# A nanobody against a Hyphomicrobiales histidine kinase

The target is a histidine kinase from Hyphomicrobiales, or possibly one domain of it. The site considered here spans helices, strands and loops, and mixes aromatic side chains with polar and charged ones.

Target sequence: MMLRSALLAALAIALGASAASAGTFPVPDENPIATVSIPDAWEPKAYDGGVEATSNDGAIYIAVEQVKAEDIKSAIEEGIKFFLKSGVDIDAASQKQTETKINGLDAFDLSFAGKDKNGPTNVSLTLVKTNAPGKILMLYYWGSPDGEKANATELQKVSDSIQATK

The binder is a 120-residue nanobody with three recognition loops, CDR1 to CDR3.

Starting design: QVQLQESGGGLVQAGGSLRLSCAASGSTFDISVTGWYRQAPGKEREFVAGIKRAGYTAYADSVKGRFTISRDNDTVYLQMNSLKPEDTAVYYCAALFRGGREYPGGTSYWGQGTQVTVSS

Predicted structure:
């Protein structure tokens, strides 16, 4: 019966550790199809249809937005253009398509390796099915391999926080 | 558009302290993160510390508890205490513009670097 001892120690540690703050964001602000929690230290910023943030060390950019299912092709094209305009030199031969899950939700990931002004980087667009008819959640990711290692815990928490609404 | 000038490097004995400064000039309004990186001979450049516009900080594990980043206006400081020979490196200041929806085309600017040498 180790559960109660671990629970009491975890509760005391969790109260101290839970001083680290994260805000929860509806996506979009009105009639949301999902929510996501992002650390306050990443200074998340809402925009029309979504929320975006950059890690404390500047190495990771994320965004989460709604797209219409009928617009998926154009949304992917605009996402790629966003990375290119942001200065990512994408290696087209590195393209990888993966069916996966984000916090239990069916997802499709389109990933590339490339370079930005800081060196090697990875970019991806992830389409996540929700409960909302005709609407899809799209995740933007742009991060260096070293930044991914340094921010792995926070990235996992963000991913685990993604919840479909009704 | 942004110029970064590091200062404060030098030679110091192990256990000693140094304070690096990074003065930013030019179009600094959109800088989201200012930070310090270092590169030792034969090694890849590594992140040391960063500070966000609102004052949130991040540190590499190797320097936590010994180094403190801070900002006063457009100058970012790195206080380095309890220095070790393995801290010997060229230290670079960097400013990152994140290109969010209003400012696509994120960029980074780097200073010329300042040498820190920690003798045993």
């Amino acid at each position: 019966m180790m559960l109660r001892s671990a629970l009491l120690a975890a509760l005391a540690i969790a109260l101290g550790a839970s001083a680290a703050s994260a805000g929860t964001f509806p996506v979009p602000d009105e009639n949301p199809i999902a929510t996501v929690s992002i650390p306050d230290a990443w200074e998340p910023k809402a925009y029309d249809g979504g929320v975006e943030a950059t890690s404390n060390d500047g190495a990771i950019y994320i965004a989460v937005e709604q797209v219409k299912a009928e617009d998926i092709k154009s949304a992917i094209e605009e996402g790629i253009k966003f990375f290119l305009k942001s200065g990512v030199d994408i290696d087209a031969a590195s393209q990888k398509q993966t069916e996966t899950k984000i916090n239990g939700l069916d997802a499709f990931d389109l990933s590339f390796a490339g370079k930005d002004k800081n060196g090697p980087t990875n970019v991806s667009l992830t389409l996540v099915k929700t409960n909302a008819p005709g609407k899809i959640l799209m995740l933007y990711y742009w991060g260096s391999p070293d930044g991914e290692k340094a921010n792995a815990t926070e990235l996992q928490k963000v991913s685990d926080s993604i919840q479909a609404t009704k | 558009q942004v110029q970064l000038q590091e200062s404060g490097g030098g030679l110091v004995q192990a256990g000693g302290s140094l304070r690096l400064s990074c003065a930013a000039s030019g179009s600094t309004f959109d800088i989201s993160v200012t930070g310090w990186y270092r590169q030792a001979p034969g090694k890849e450049r590594e992140f040391v510390a960063g500070i966000k516009r609102a004052g949130y900080t991040a540190y590499a594990d190797s320097v936590k508890g010994r180094f403190t980043i801070s900002r006063d206006n457009d100058t970012v400081y790195l206080q380095m205490n309890s220095l070790k020979p393995e801290d010997t490196a060229v230290y670079y200041c960097a400013a990152l513009f994140r290109g969010g929806r209003e400012y696509p085309g994120g960029t980074s600017y780097w200073g010329q670097g300042t040498q820190v040498t920690v003798s045993s």

Numbering runs sequentially along each chain and follows no antibody scheme. Target residues are labelled as such, and all others belong to the binder. Every structure and effect on binding is a computed estimate, presumably reasonable but never measured.

## CDR2 and CDR3

Against the target, the Y56M and P104V variant is predicted to perform worse than the starting design. It trades a CDR2 aromatic ring for a flexible chain and removes a constraining proline from CDR3. Neither design can be placed reliably on the target, so contacts offer no explanation.

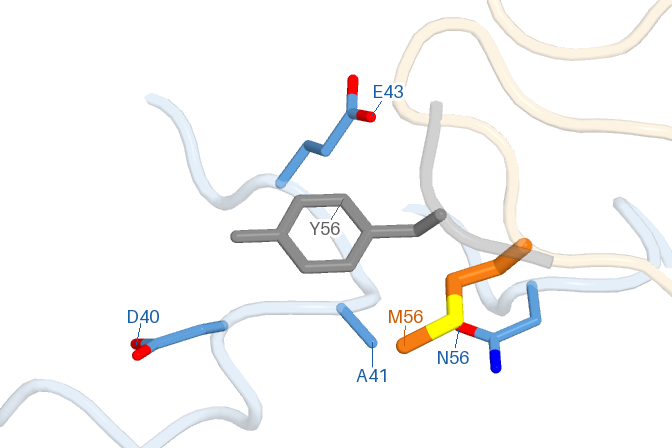
Y56M with target D40, A41, E43 and N56, showing the old side chain in gray, the new in orange and target residues in blue. The close-ups each come from a single predicted structure, whose polar contacts are dashed; the description keeps to bonds found in a majority of the models.

For the binder carrying Y56M with the CDR3 replacement L96F, predicted association is disfavored relative to the start. Again no dependable pose emerges. Y56M is common to both setbacks but is never tested alone, and the starting design stays.

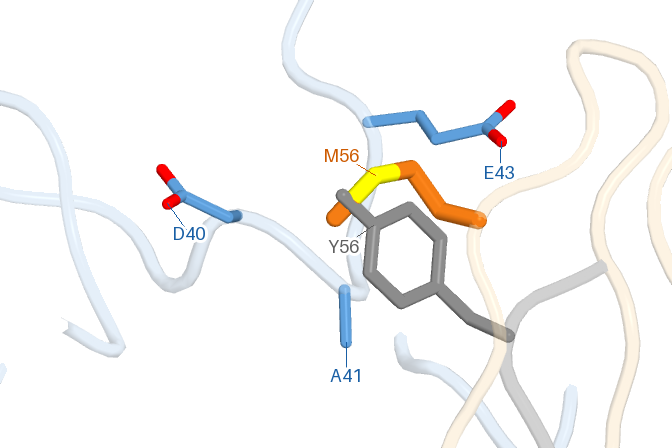
Y56M with target D40, A41 and E43.

With S108Y in CDR3, the binder's modelled hold tightens greatly. A defined pose appears, in which Y108 lies against target N118 and hydrogen-bonds to the backbone of target G58. Tyrosine plausibly supplies reach and packing surface that serine lacks. This becomes the best design so far.

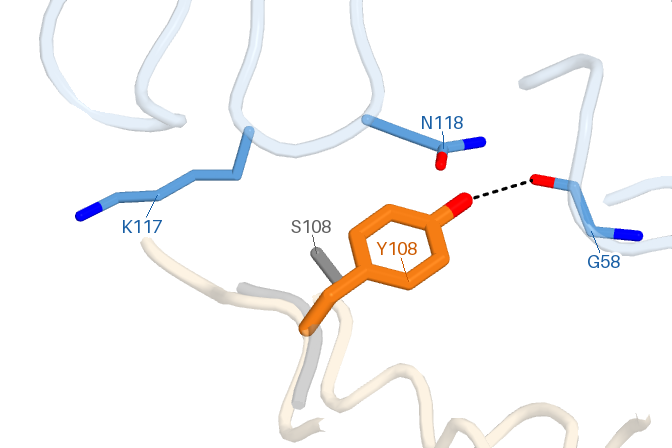
S108Y with target G58, K117 and N118.

The variant adding G100S and G106A, both in CDR3, is predicted to outperform that design. S100 only grazes target E52, Y61 and F82, as glycine does. Position 106 goes from brushing target S86 to packing against target W142 and bonding through its backbone to target K117, while V33 loses contact with target G58. The contacts point toward the alanine, though the pair cannot be separated. Both are carried forward.

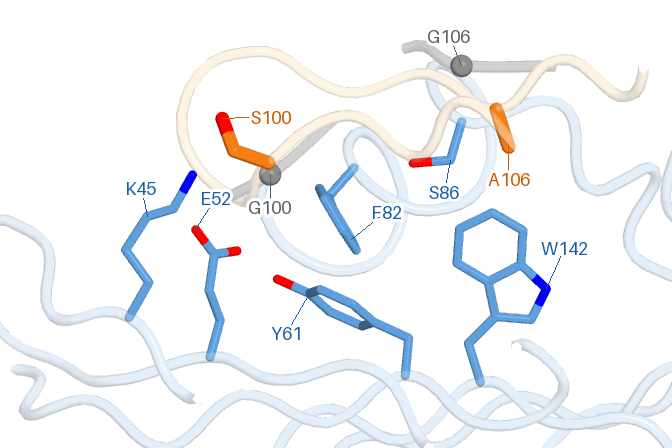
G100S and G106A with target K45, E52, Y61, F82, S86 and W142.

## Small residues at the edge of the interface

For the binder carrying G55Q in CDR2 and G105S in CDR3, computed association is strongly disfavored relative to the best design so far. G55 only skims target E43, and G105 target K85 and S86, yet replacing both leaves no reliable pose. One or both loops may need glycine's small size or backbone freedom.

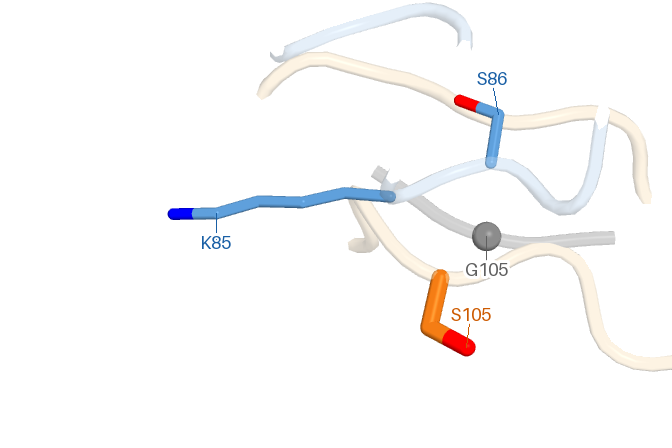
G105S with target K85 and S86.

With A54R in CDR2 and the reversion A106G, the predicted hold is about unchanged. R54 keeps the backbone hydrogen bond to target E43 and adds packing there, while K52 gains contact with target W42. G106 gives up the packing against target W142 and the bond to target K117. Gains and losses may cancel, and neither replacement is kept.

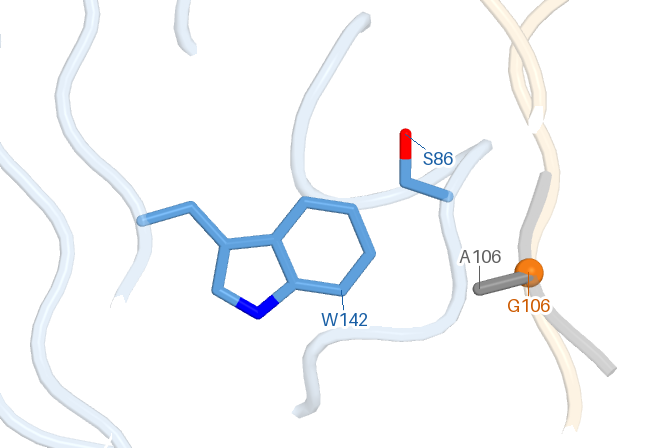
A106G with target S86 and W142.

The T57P and S100D variant is expected to perform worse than the best design so far. In CDR2, proline preserves the backbone bond to target N56. D100 turns a glancing contact into a salt bridge with target K45, but sits near the negative target E52. That repulsion may outweigh both the bridge and new contacts from K52 to target W42 and A106 to target S86, although proline could also be costly.

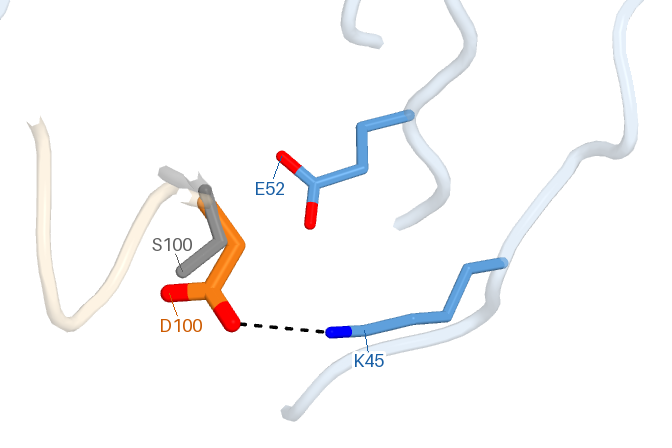
S100D with target K45 and E52.

## CDR1 and the middle of CDR3

For the binder carrying S32K in CDR1 and E102K in CDR3, predicted association is favored over the best design so far. Position 32 makes no lasting contact either way. E102 hovers near target Y47 and D48, whereas K102 rests against that tyrosine.

Elsewhere, V33 meets target D57 and K52 bonds to the backbone of target A41. A54 loses its bond to target E43, and R98 loses packing against target T54 and a bond to target G58. Added positive charge plausibly suits this acid-rich site, and both lysines are carried forward.

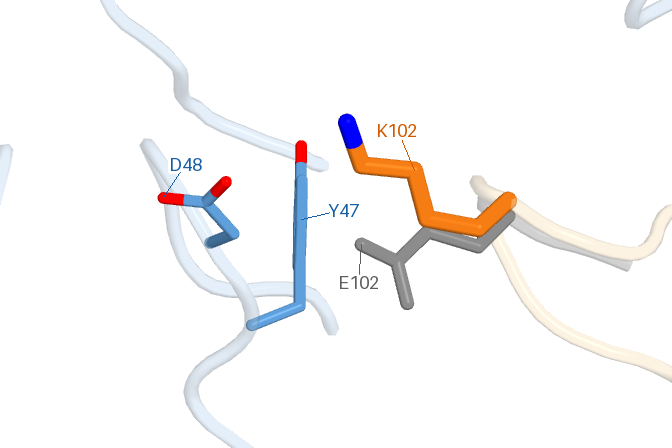
E102K with target Y47 and D48.

With R98W and S100Y, the modelled hold loosens sharply. Like arginine, W98 lies against target Y61 and W142. It exchanges the hydrogen bond to target T54 for packing and bonds to the backbone of target G58. Y100 presses against target K45 and E52, while K102 leaves target Y47. Lost charge or excess bulk may cost more than the added packing returns.

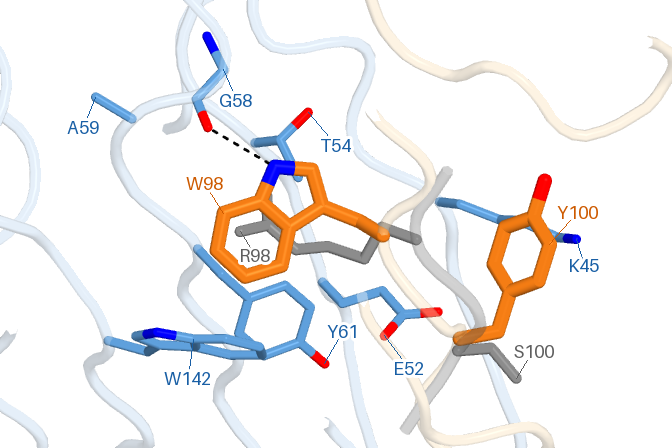
R98W and S100Y with target K45, E52, T54, G58, Y61 and W142.

## CDR3 along the target's strands and loops

The variant with the single reversion Y108S is predicted to perform far worse than the best design so far. Tyrosine packs against target N118, whereas serine scarcely reaches it or target K117. R98 regains its bond to target G58 without rescuing the design. This isolates the tyrosine's contribution, which probably lies in its broad ring.

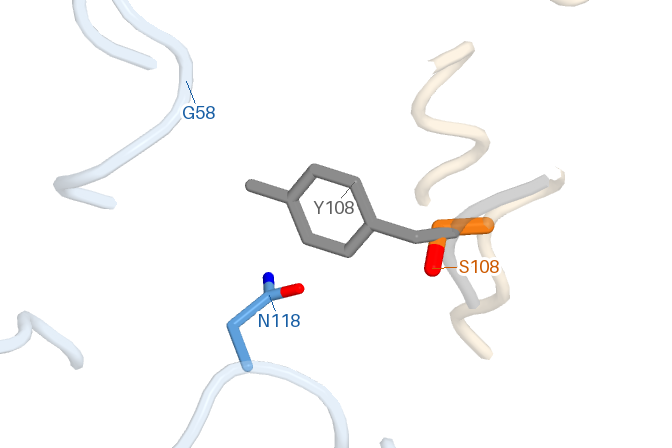
Y108S with target G58 and N118.

For the binder carrying S100D and A106P, computed association is strongly disfavored. D100 again pairs with target K45, but P106 loses alanine's contact with target W142 and only brushes target S86. R98 shifts its hydrogen bonding from target T54 to the backbone of target G58 and A59, and V33 leaves target D57. Proline may distort the loop, though its effect is not isolated.

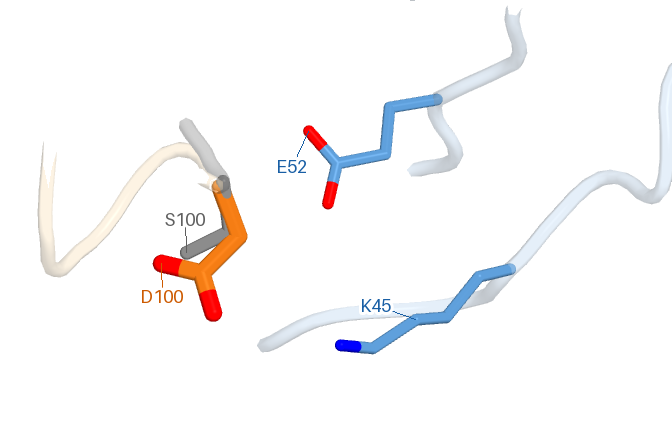
S100D with target K45 and E52.

With T57S and S100N, the predicted hold loosens. S57 keeps the backbone bond to target N56, and N100 stays as marginal to target E52 and F82 as serine is. K102 loses target Y47, while R98 and R101 gain contacts with target G58 and A63, respectively. These contacts do not clearly explain the decline.

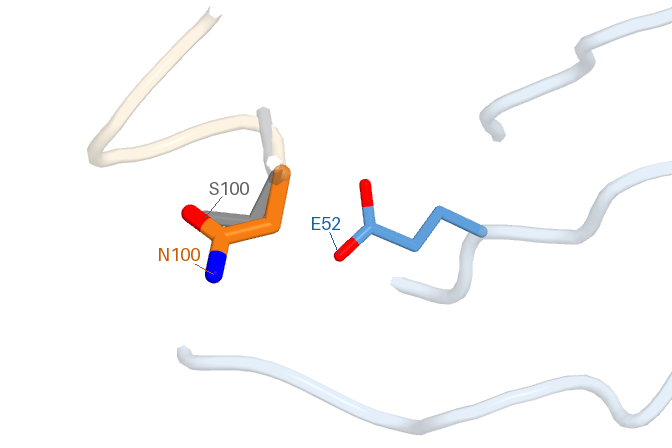
S100N with target E52.

Against the target, the A106N and Y108N variant is expected to perform far worse. N106 still lies against target W142 and adds a backbone bond to target S86. N108 hydrogen-bonds to target N118 instead of packing against it, and R98 moves its bond from target T54 to target G58. A small polar contact seems a poor substitute for the ring, though N106 may share the blame.

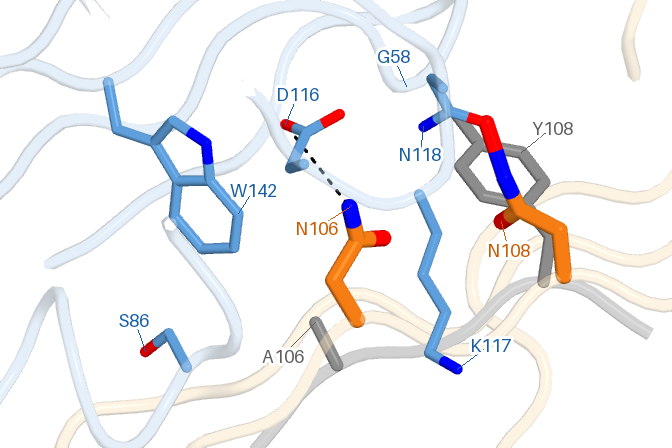
A106N and Y108N with target G58, S86, K117, N118 and W142.

For the binder carrying G105L, modelled association is disfavored relative to the best design so far. Glycine skims target K85 and S86, and leucine, for all its size, merely skims the first. As with the earlier serine variant, the loop may prefer glycine for its shape.

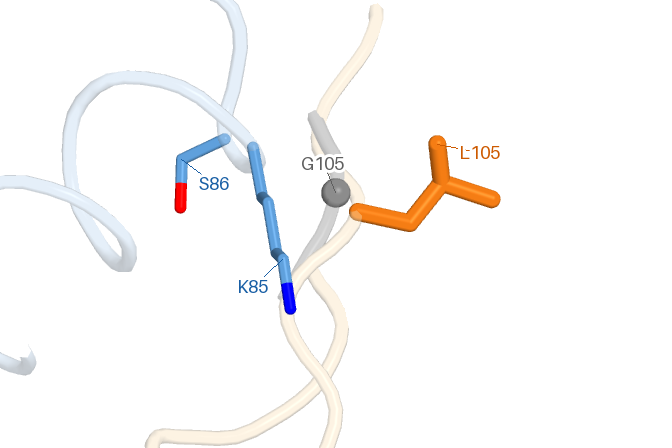
G105L with target K85 and S86.

## Contacts across the three loops

With V33H in CDR1 and K52I in CDR2, the predicted hold loosens drastically. Beforehand, V33 rests against target D57, while K52 bonds to the backbones of target A41, W42 and T54 and lies along target E43 and N56. Afterward, no trustworthy pose remains. Isoleucine's side chain cannot donate those bonds, and histidine may crowd the space valine fills.

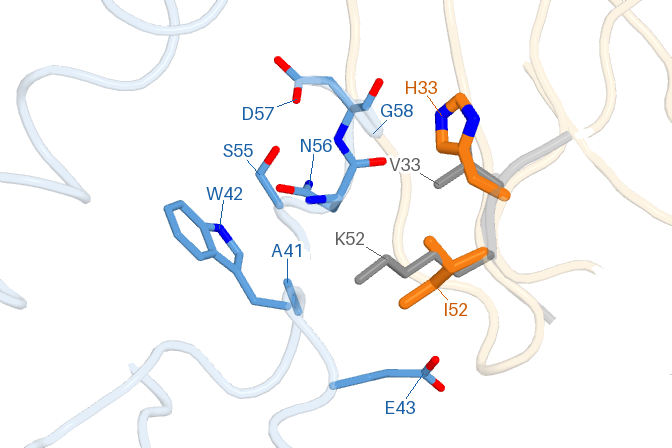
K52I and V33H with target A41, W42, E43, N56 and D57.

The R98L and Y108D variant is predicted to perform far worse than the best design so far. L98 touches target T54 and G58 but lacks arginine's hydrogen bond and its packing against target Y61 and W142. D108 hardly reaches target N118. L96 and A106 also lose their packing, although A54 regains its bond to target E43. Shorter side chains and a more negative loop probably suit this site poorly.

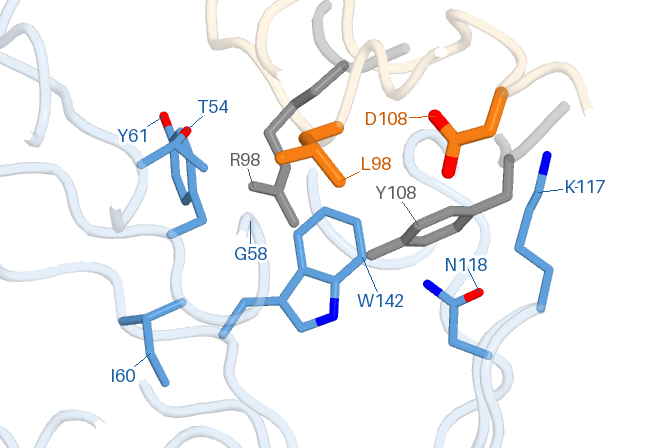
R98L and Y108D with target T54, G58, Y61, N118 and W142.

For the binder carrying Y56F and Y108K, computed association is disfavored. F56 covers target D40, A41 and E43 as tyrosine does, and K108 keeps the packing against target N118 while adding a hydrogen bond. The decline is milder than in variants with short residues at 108, suggesting that lysine's long chain partly replaces the ring, though the accompanying replacements differ.

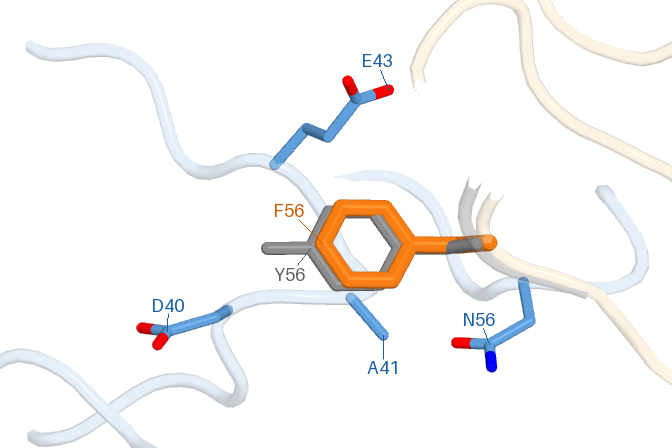
Y56F with target D40, A41, E43 and N56.

## The whole interface

The best design overall carries S32K, G100S, E102K, G106A and S108Y. It is predicted to bind far better than the start, with a confidently modelled interface.

Final design: QVQLQESGGGLVQAGGSLRLSCAASGSTFDIKVTGWYRQAPGKEREFVAGIKRAGYTAYADSVKGRFTISRDNDTVYLQMNSLKPEDTAVYYCAALFRGSRKYPGATYYWGQGTQVTVSS

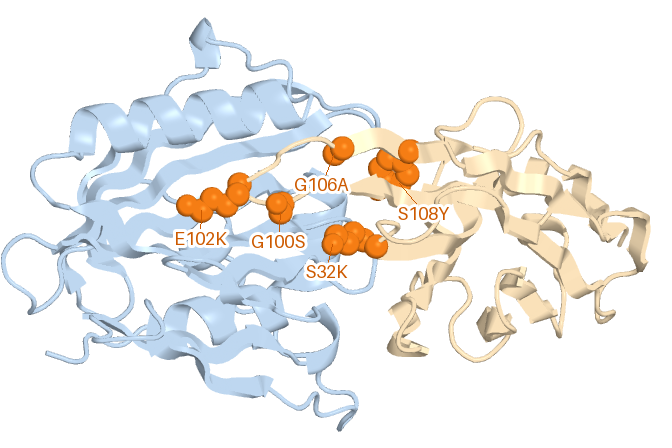
The final complex, with the target in pale blue, the binder in pale orange and side chains that differ from the start as orange spheres.

The predictions most clearly favor tyrosine at 108, against target N118. Elsewhere in CDR3 they favor long, positive side chains against the target's aromatic rings: R98 at target Y61 and W142, and K102 at target Y47. R101, never varied, lies against target Y47, F82 and Y140 and forms a salt bridge with target E65. L96, P104 and A106 add nonpolar packing.

On the other side, the favored design has K52 donating hydrogen bonds to the target backbone and an aromatic ring at 56 over target D40, A41 and E43. V33, framework F47, T57 and A58 gather around target N56 and D57.

The predictions also favor keeping glycine at 105, and perhaps at 55, with a small neutral residue at 100. They argue against short side chains at 108 and, on the evidence of paired replacements only, against acidic or bulky residues at 100, proline at 106, and hydrophobic substitutes for K52 or R98.